# Reading an antibody interface on TusA

The surface covered here belongs to TusA, a sulfurtransferase from Alphaproteobacteria. It runs from a helix bearing leucines and basic side chains, across a cysteine-containing loop, to a second helix with hydrophobic and acidic residues. The binder is an antibody Fv. All structures and binding effects below are computed estimates, which only experiments could confirm.

Target: MSETADIYDLRGLNCPLPVLKAKRRLADMAVGSQLWLETTDPLAVIDIPAFCQDAGHRLVETKAVEGGHRFLIERAG

Starting Fv: VH: DVQLKQSGSSLVQPSQSLSVTCTVSGFSLTRNPVHWVRQSPGKGLEWLGVIDNQGEVYYNAAFISRLSITKDNSKSQVFFKMNSLQARDTAIYYCARILIYSPGEPYFDYWGQGTSVTVSS VL: DIQVTQTPSSLSASLGGKVTITCKTSQDIKKKVAWYQHKPGKGPRLLIHYASTLLPGIPSRFSGSGSGRDYSFSISNLEPEDIATYYCLQHRDLLTFGGGTKLEIK

This is the structural model for those sequences.
């Protein structure tokens, strides 16, 4: 996994905020850069992959963690 | 326990601004978003916007040009301001902690008591 | 923006009867619809989330269903305390309430 990618803490947030916040953060990042999202929303395992597909970003890794999931996303242009 | 208490009712002249303060207790603004919703005779419930745990705001597109939501985490207060009010803005304005899905919680929503706003002609 | 069309705008029904309210959306909202009851002088009360899941303490005579762009909410065995205005709320992208349905008992 990329140990240098920032972790964006989205724990405690429910739909639609995890995707809205991820979308805004990724839009301000350089193409090819990577971001970890940390979530607790049970719907994030559906919503984050769908967002990546719709926006054309690459979902590099999904990792189960205590209380939720982390998602490594690579910004595409 | 969880409470949202709003500033009182207002009579507002056309084109003036509305300011409502929502004071929360029983939860932290650094971990919980706060939403604003109004109820009007003509349109029922309308979602206006949200300020999230980190202070980012998302607005209903119909209101974005005249709406400002801010907060002071240390005072547990959220501030709602809407400019250029007209008669159609006569409504009851609510702040709310809306948590439509949250595992382990028996109730998902907490609403303020509402602030009645009348825009005179 | 996701548009929500709620029908009908008002209903009149008898005690013990059944009513059904529908919400249609401009996009597939993946069951991210909630149903609220709103009575004068009180804040809105959440009844159903994720299209069909009742909140704890909500009577089973309330029900919801649907998928995609089409969702329904029903109240069976109507009681006097059910007099209220009912709203659907989509939360797939921002939040949007339906126009509401005012329920009266005749």

H: and L: mark heavy- and light-chain residues, numbered sequentially along each chain rather than by an antibody scheme. Residue numbers without a prefix belong to TusA. Each design is made from, and compared with, the template, meaning the best design so far.

## The central loop and its flanking helices

Q: H:Ile100, in CDR-H3, has no steady contact with TusA. What does mutating H:Ile100 to Tyr do?

A: The mutation is predicted to be beneficial, and this design becomes the template. The tyrosine only grazes Asn14, but H:Val50 now meets Leu17 and L:Tyr50 meets Ile46. The benefit may be indirect, through a better seating of neighbouring loops.

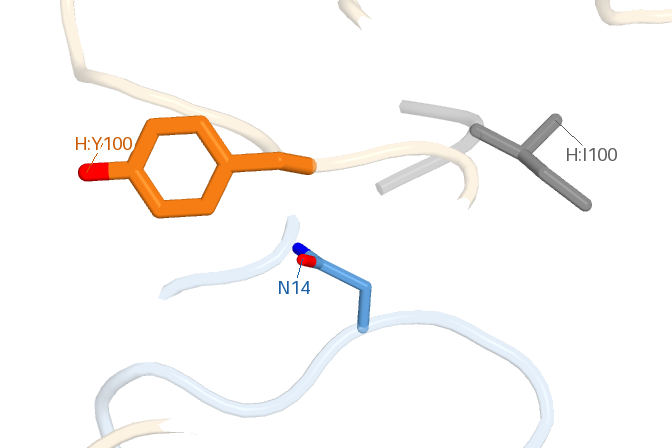
H:Ile100 to Tyr near Asn14, with the old binder laid onto the new pose, the old side chain gray, the new one orange and target residues blue. In every panel, a dashed line is a polar contact in that particular model; some don't hold up in repeat predictions, and the text doesn't count them.

Q: H:Tyr58 in CDR-H2 lies against Leu17, Leu20 and Arg24. L:Lys32 in CDR-L1 touches Cys15 and Leu43 and forms a salt bridge with Asp47. What follows from H:Tyr58 to Asp together with L:Lys32 to Met?

A: Predicted binding is stronger, and both mutations enter the template. H:Asp58 and H:Glu56 form salt bridges with Arg24, although the H:Val57 backbone loses its hydrogen bond there. L:Met32 gives up the salt bridge but nestles against Cys15, Leu43, Ile46 and Asp47, and new hydrogen bonds reach Asn14 and the Cys15 backbone. Charge pairing and hydrophobic packing could both contribute, so neither mutation can claim the gain alone.

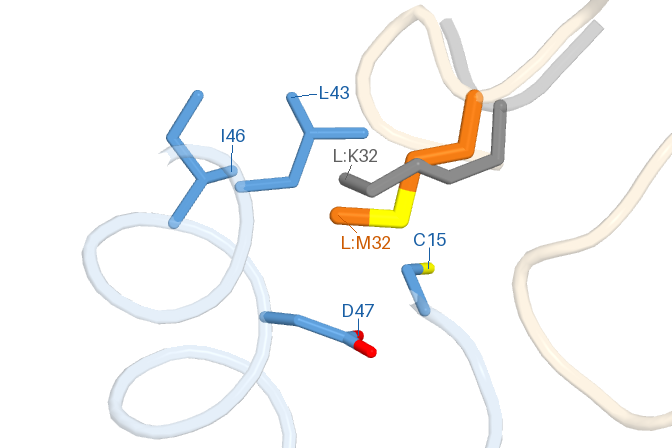
L:Lys32 to Met beside Cys15, Leu43, Ile46 and Asp47.

Q: H:Asp58 now pairs with Arg24. How does H:Asp58 to Ser fare?

A: This design is predicted to bind more weakly, so the template stands. Serine merely brushes Leu20 and Arg24. It probably removes the charge pair without supplying enough surface to compensate.

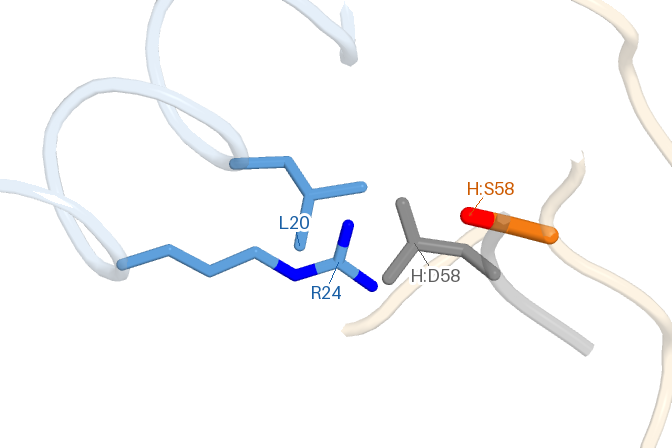
H:Asp58 to Ser near Leu20 and Arg24.

## The rim and the light-chain loops

Q: L:Lys30 in CDR-L1 skims Ile46 and Ala50, while L:Leu94 in CDR-L3 skims Pro16 and Leu20. What happens with L:Lys30 to Phe and L:Leu94 to Met?

A: The pair is predicted to be neutral and is not kept. The phenylalanine rests on Ile46 and Ala50 and the methionine on Leu20, while H:Tyr107 loses its packing against Asp41. The added contacts may be too peripheral to matter, or may be offset by that loss.

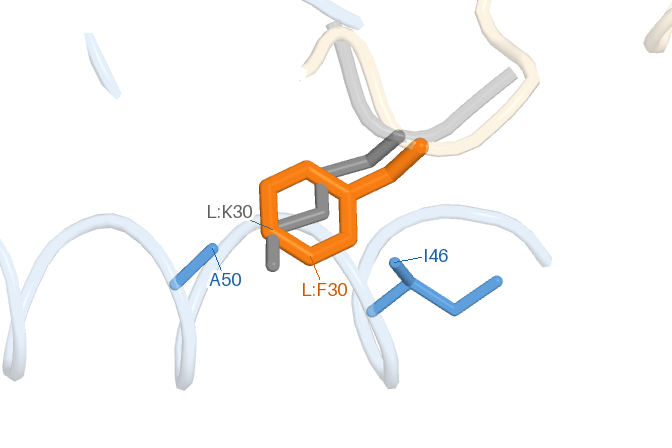
L:Lys30 to Phe beside Ile46 and Ala50.

Q: H:Asn53 in CDR-H2 touches Leu13, L:Lys30 skims Ile46 and Ala50, and L:His91 in CDR-L3 sits against Cys15, hydrogen-bonding to its backbone. What comes of H:Asn53 to Trp, L:Lys30 to Phe and L:His91 to Trp?

A: Together they are predicted to destabilize the complex greatly, and none is kept. H:Trp53 still touches Leu13, L:Phe30 meets Asp54, and L:Trp91 contacts Cys15 and Asp47 without the hydrogen bond. Polar links from H:Gln54 to Lys21, H:Glu56 to Arg24 and H:Tyr107 to Asp41 disappear. The added bulk may disturb the fit, though no single ring can be blamed.

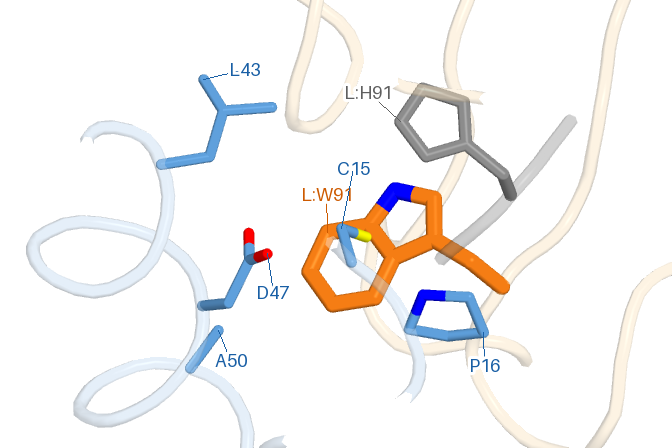
L:His91 to Trp among Cys15, Pro16, Leu43, Asp47 and Ala50.

## CDR-H2 and the patch beneath CDR-L1

Q: H:Asn53 touches Leu13, with Lys21 nearby. What is the effect of H:Asn53 to Glu alone?

A: Predicted binding is much weaker, and the asparagine stays. Glutamate keeps the Leu13 contact and gains a salt bridge with Lys21, while H:Val50 loses Leu17. These contacts explain the large drop poorly. Perhaps the loop accommodates larger side chains badly here, which would also fit the tryptophan result.

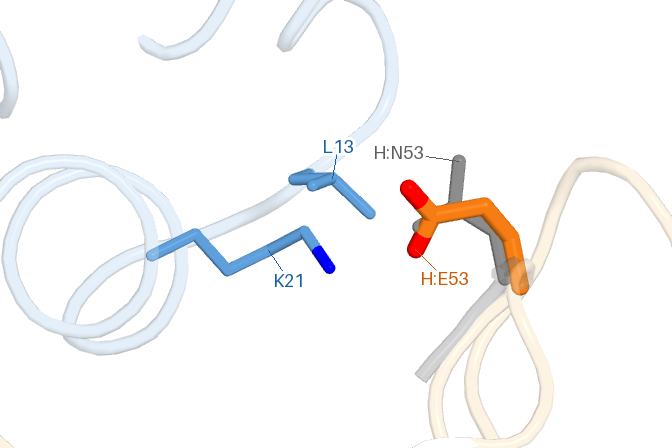
H:Asn53 to Glu beside Leu13 and Lys21.

Q: In CDR-H1, H:Arg31 grazes Gly12 and H:Val34 has no steady target contact. H:Asp58 pairs with Arg24. What do H:Arg31 to Ser, H:Val34 to Ile and H:Asp58 to Phe do together?

A: They are predicted to stabilize the complex, and all three join the template. The CDR-H1 contacts are essentially unchanged. H:Phe58 spreads across Leu17, Leu20, Lys21 and Arg24, H:Glu56 leans on Arg24, and the H:Val57 backbone regains its hydrogen bond there. A ring plausibly suits the leucines and the hydrocarbon stems of the basic residues, but this design does not isolate its contribution.

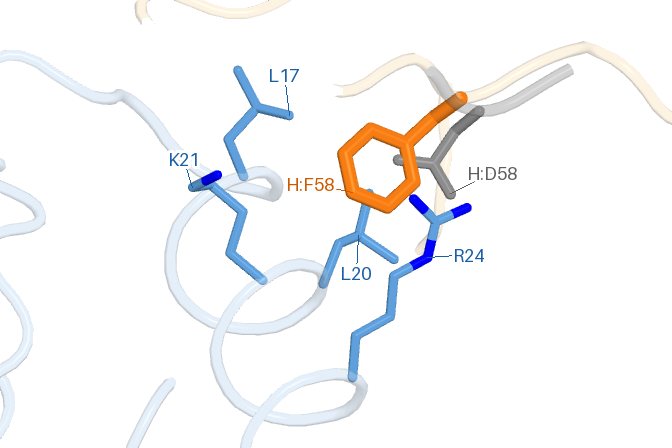
H:Asp58 to Phe beside Leu17, Leu20, Lys21 and Arg24.

Q: L:Met32 fits against Cys15, Leu43, Ile46 and Asp47. What does L:Met32 to Tyr do?

A: The mutation is predicted to be strongly deleterious, so methionine remains. Tyrosine keeps Cys15 and Leu43 and hydrogen-bonds to Asp47, but misses Ile46. L:Lys30 also loses Ile46, H:Val50 loses Leu17, and H:Tyr107 loses its hydrogen bond to Asp41. A rigid ring probably follows this surface less well than a flexible chain.

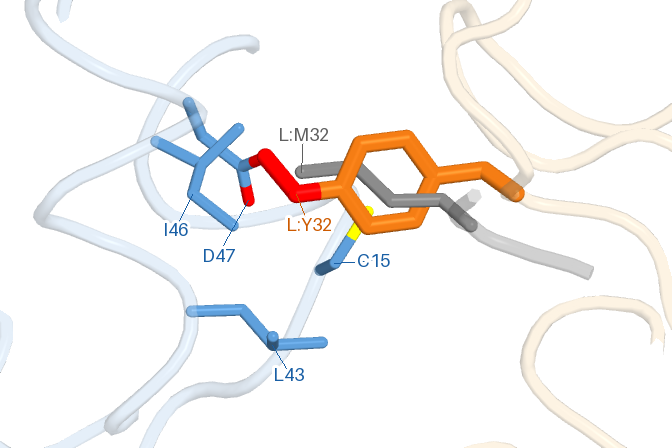
L:Met32 to Tyr beside Cys15, Leu43, Ile46 and Asp47.

Q: H:Phe58 covers Leu17, Leu20, Lys21 and Arg24. How does H:Phe58 to Leu compare?

A: The design is predicted to bind far more weakly and is set aside. Leucine makes only glancing contact with Leu17, Leu20 and Arg24, and the Fv shifts. Despite new contacts elsewhere, H:Gln54 loses its hydrogen bond to Lys21 and H:Val57 its bond to Arg24. Hydrophobicity alone seems insufficient, as leucine offers neither the ring's broad face nor aspartate's charge.

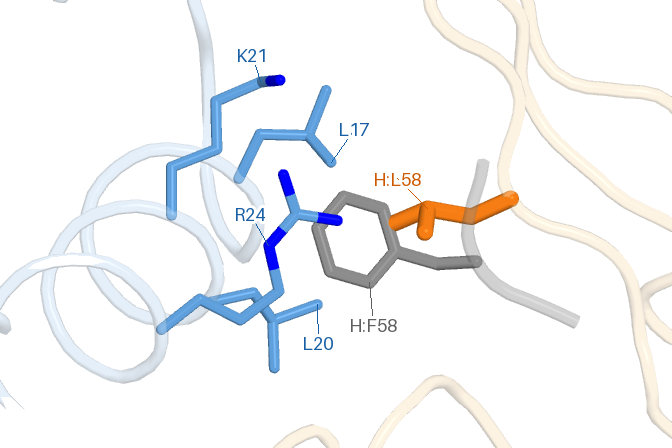
H:Phe58 to Leu near Leu17, Leu20, Lys21 and Arg24.

## Around Cys15, Pro16 and Lys21

Q: L:His91 touches Cys15 and hydrogen-bonds to its backbone. What follows from L:His91 to Met?

A: Predicted binding is about the same, and the template keeps histidine. Methionine lies against Cys15 and Pro16, which may make up for the missing hydrogen bond. The H:Tyr101 backbone bond to Asn14 and the L:Lys30 contact with Ile46 also go, suggesting that neither is indispensable.

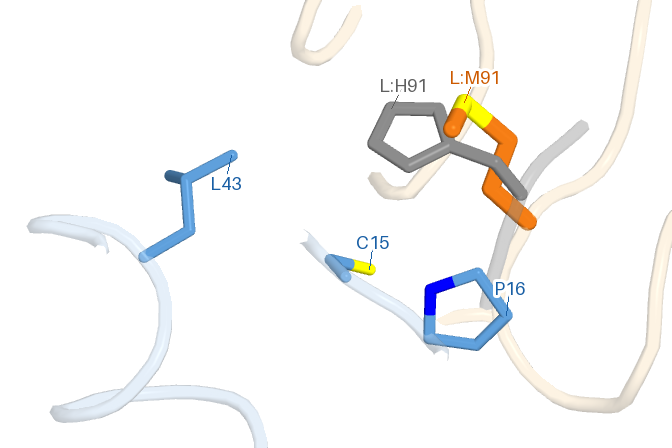
L:His91 to Met near Cys15, Pro16 and Leu43.

Q: H:Asp52 in CDR-H2 sits against Lys21 and forms a salt bridge with it. What happens with H:Asp52 to Arg?

A: This is predicted to destabilize the complex severely, and aspartate is retained. The Fv cannot be placed reliably, so there are no new contacts to interpret. A long, positive side chain facing Lys21 probably brings both repulsion and crowding.

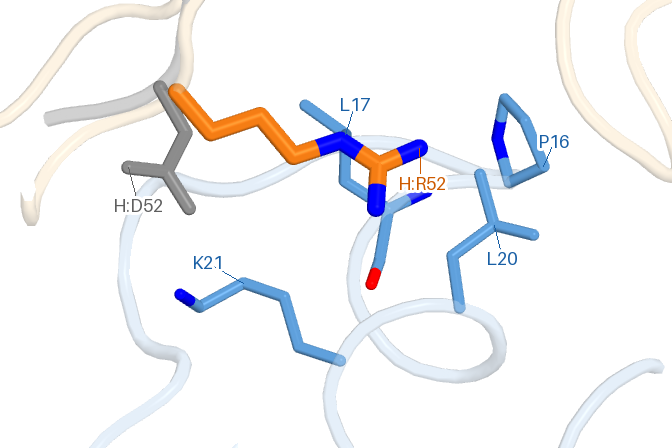
H:Asp52 to Arg, laid onto the template's pose near Pro16, Leu17, Leu20 and Lys21.

Q: H:Asp52 pairs with Lys21, H:Tyr107 in CDR-H3 hydrogen-bonds to Asp41, and L:Tyr50 in CDR-L2 rests on Leu43 and Ile46. What results from H:Asp52 to Lys, H:Tyr107 to Phe and L:Tyr50 to Phe?

A: Predicted binding is far weaker, and the template is unchanged. Again the position of the Fv is uncertain. Given the arginine result, charge reversal at H:52 could suffice, leaving the cost of removing either tyrosine hydroxyl unknown.

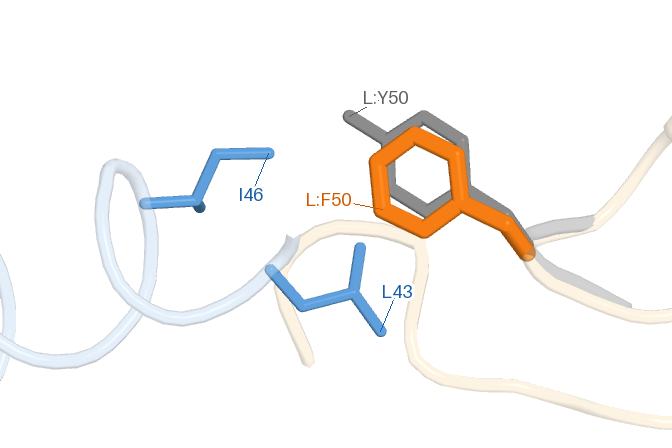
L:Tyr50 to Phe, laid onto the template's pose beside Leu43 and Ile46.

Q: In the current template, L:Leu94 lies against Leu20. What does L:Leu94 to Asn do?

A: The mutation is predicted to be neutral and is not adopted. Asparagine only brushes Pro16 and Leu20. Together with the earlier methionine design, this suggests a tolerant position whose packing contributes little.

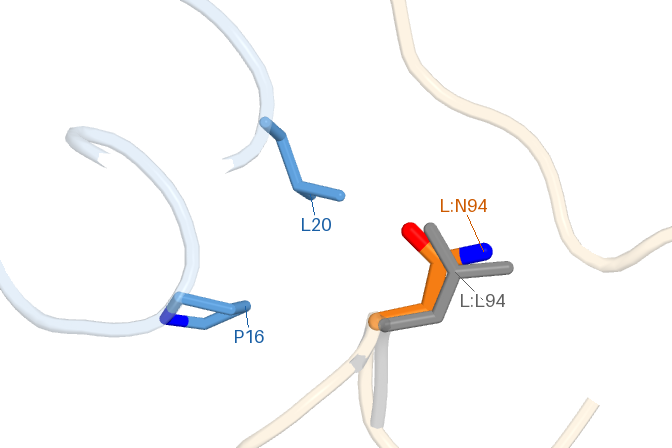
L:Leu94 to Asn near Pro16 and Leu20.

## Across the heavy- and light-chain contacts

Q: H:Ile98 in CDR-H3 has no steady target contact, while L:Met32 touches Cys15, Leu43, Ile46 and Asp47. How does H:Ile98 to Leu with L:Met32 to Tyr fare?

A: The pair is predicted to be highly deleterious, and neither is kept. H:Leu98 makes no lasting contact either. L:Tyr32 again bonds to Asp47 and misses Ile46, which L:Lys30 and L:Tyr50 also lose. New CDR-H2 hydrogen bonds to Tyr8 and Asp9 evidently do not compensate. The tyrosine is the likely cause, since it has a similar effect alone.

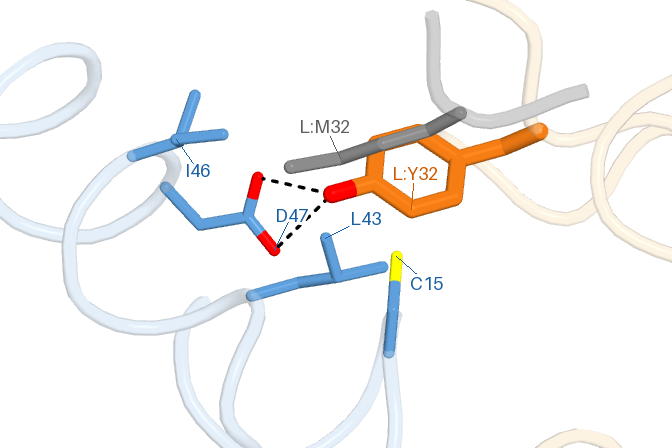
L:Met32 to Tyr, in the double mutant, beside Cys15, Leu43, Ile46 and Asp47.

Q: H:Asp52 pairs with Lys21, and the H:Val57 backbone bonds to Arg24. H:Tyr101 in CDR-H3 rests on Pro42 and bonds to Asn14 through its backbone. What comes of H:Asp52 to Glu, H:Val57 to Thr and H:Tyr101 to Leu?

A: This design is predicted to bind much more weakly, so the template holds. H:Glu52 and H:Thr57 preserve the old interactions, but H:Leu101 has no steady contact. H:Pro33 loses Leu13, H:Val50 loses Leu17, and H:Gln54 loses its bond to Lys21. The longer acid may displace its neighbours, or the missing ring may loosen CDR-H3; the effects cannot be separated.

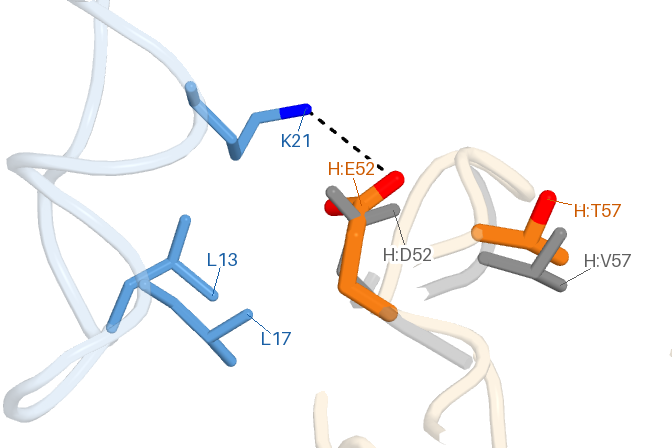
H:Asp52 to Glu and H:Val57 to Thr, with Leu13, Leu17 and Lys21.

Q: H:Phe58 covers Leu17, Leu20, Lys21 and Arg24, H:Ile98 lacks steady contacts, and H:Tyr107 bonds to Asp41. What happens with H:Phe58 to Leu, H:Ile98 to Val and H:Tyr107 to Ile?

A: The combination is predicted to destabilize the complex sharply and is dropped. The Fv shifts, with H:Leu58 holding only Leu20 and H:Ile107 making no steady contact. The H:Val98 backbone gains a bond to Asn14, but CDR-H2 loses hydrogen bonds to Lys21 and Arg24. This resembles H:Phe58 to Leu alone, which could account for much of the effect.

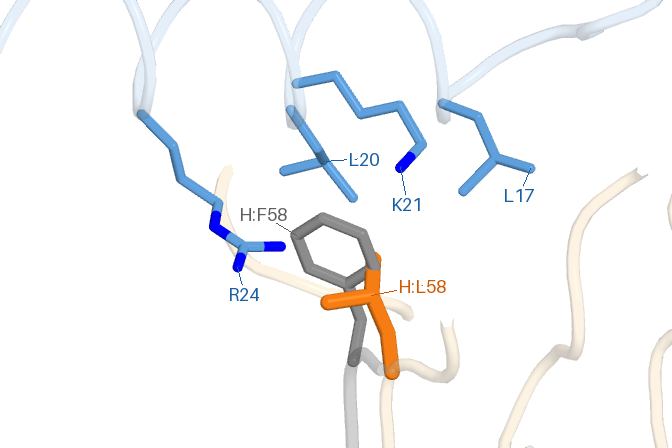
H:Phe58 to Leu, in the triple mutant, near Leu17, Leu20, Lys21 and Arg24.

Q: H:Glu56 in CDR-H2 forms salt bridges with Lys21 and Arg24, and L:Met32 touches Cys15, Leu43, Ile46 and Asp47. What follows from H:Glu56 to Tyr and L:Met32 to Arg?

A: Predicted binding is much weaker, and neither mutation is kept. H:Tyr56 just skims Tyr8, Lys21 and Arg24. L:Arg32 keeps Cys15 and Leu43 and forms a salt bridge with Asp47, but it misses Ile46, as do L:Lys30 and L:Tyr50. Lost charge pairing and lost hydrophobic cover may both contribute.

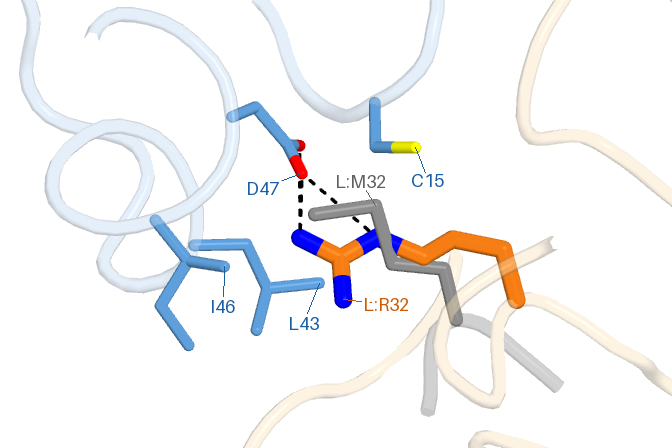
L:Met32 to Arg beside Cys15, Leu43, Ile46 and Asp47.

## The interface as a whole

The best design is the template that introduced H:Phe58. Relative to the start, it carries H:Arg31 to Ser, H:Val34 to Ile, H:Tyr58 to Phe, H:Ile100 to Tyr and L:Lys32 to Met. It is predicted to bind far more tightly, with a confidently modelled interface.

Final Fv: VH: DVQLKQSGSSLVQPSQSLSVTCTVSGFSLTSNPIHWVRQSPGKGLEWLGVIDNQGEVFYNAAFISRLSITKDNSKSQVFFKMNSLQARDTAIYYCARILYYSPGEPYFDYWGQGTSVTVSS VL: DIQVTQTPSSLSASLGGKVTITCKTSQDIKKMVAWYQHKPGKGPRLLIHYASTLLPGIPSRFSGSGSGRDYSFSISNLEPEDIATYYCLQHRDLLTFGGGTKLEIK

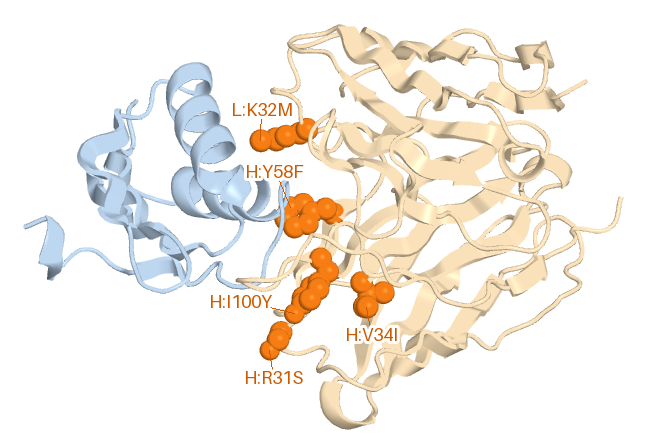
The whole final complex, with TusA pale blue, the Fv pale orange and side chains that differ from the start as orange spheres.

Along the helix bearing Lys21 and Arg24, the predictions favor aspartate at H:52, glutamate at H:56 and a broad aromatic ring at H:58 that also covers Leu17 and Leu20. They disfavor positive charge at H:52, leucine or serine at H:58, and replacing H:Asn53 with glutamate, despite the added salt bridge.

Over Cys15, Leu43 and Ile46, they favor flexible, hydrophobic methionine at L:32, supported by L:Tyr50, rather than a tyrosine or arginine bonding to Asp47. H:Tyr100 is favored despite little direct contact. H:Tyr101 and H:Tyr107 are reasonable to retain for Pro42 and Asp41, although neither is changed alone. L:91 accepts histidine or methionine, L:94 is tolerant, and extra packing at L:30 shows no predicted gain. Overall, the predictions favor acids facing the basic helix and well-fitted nonpolar side chains over both hydrophobic patches.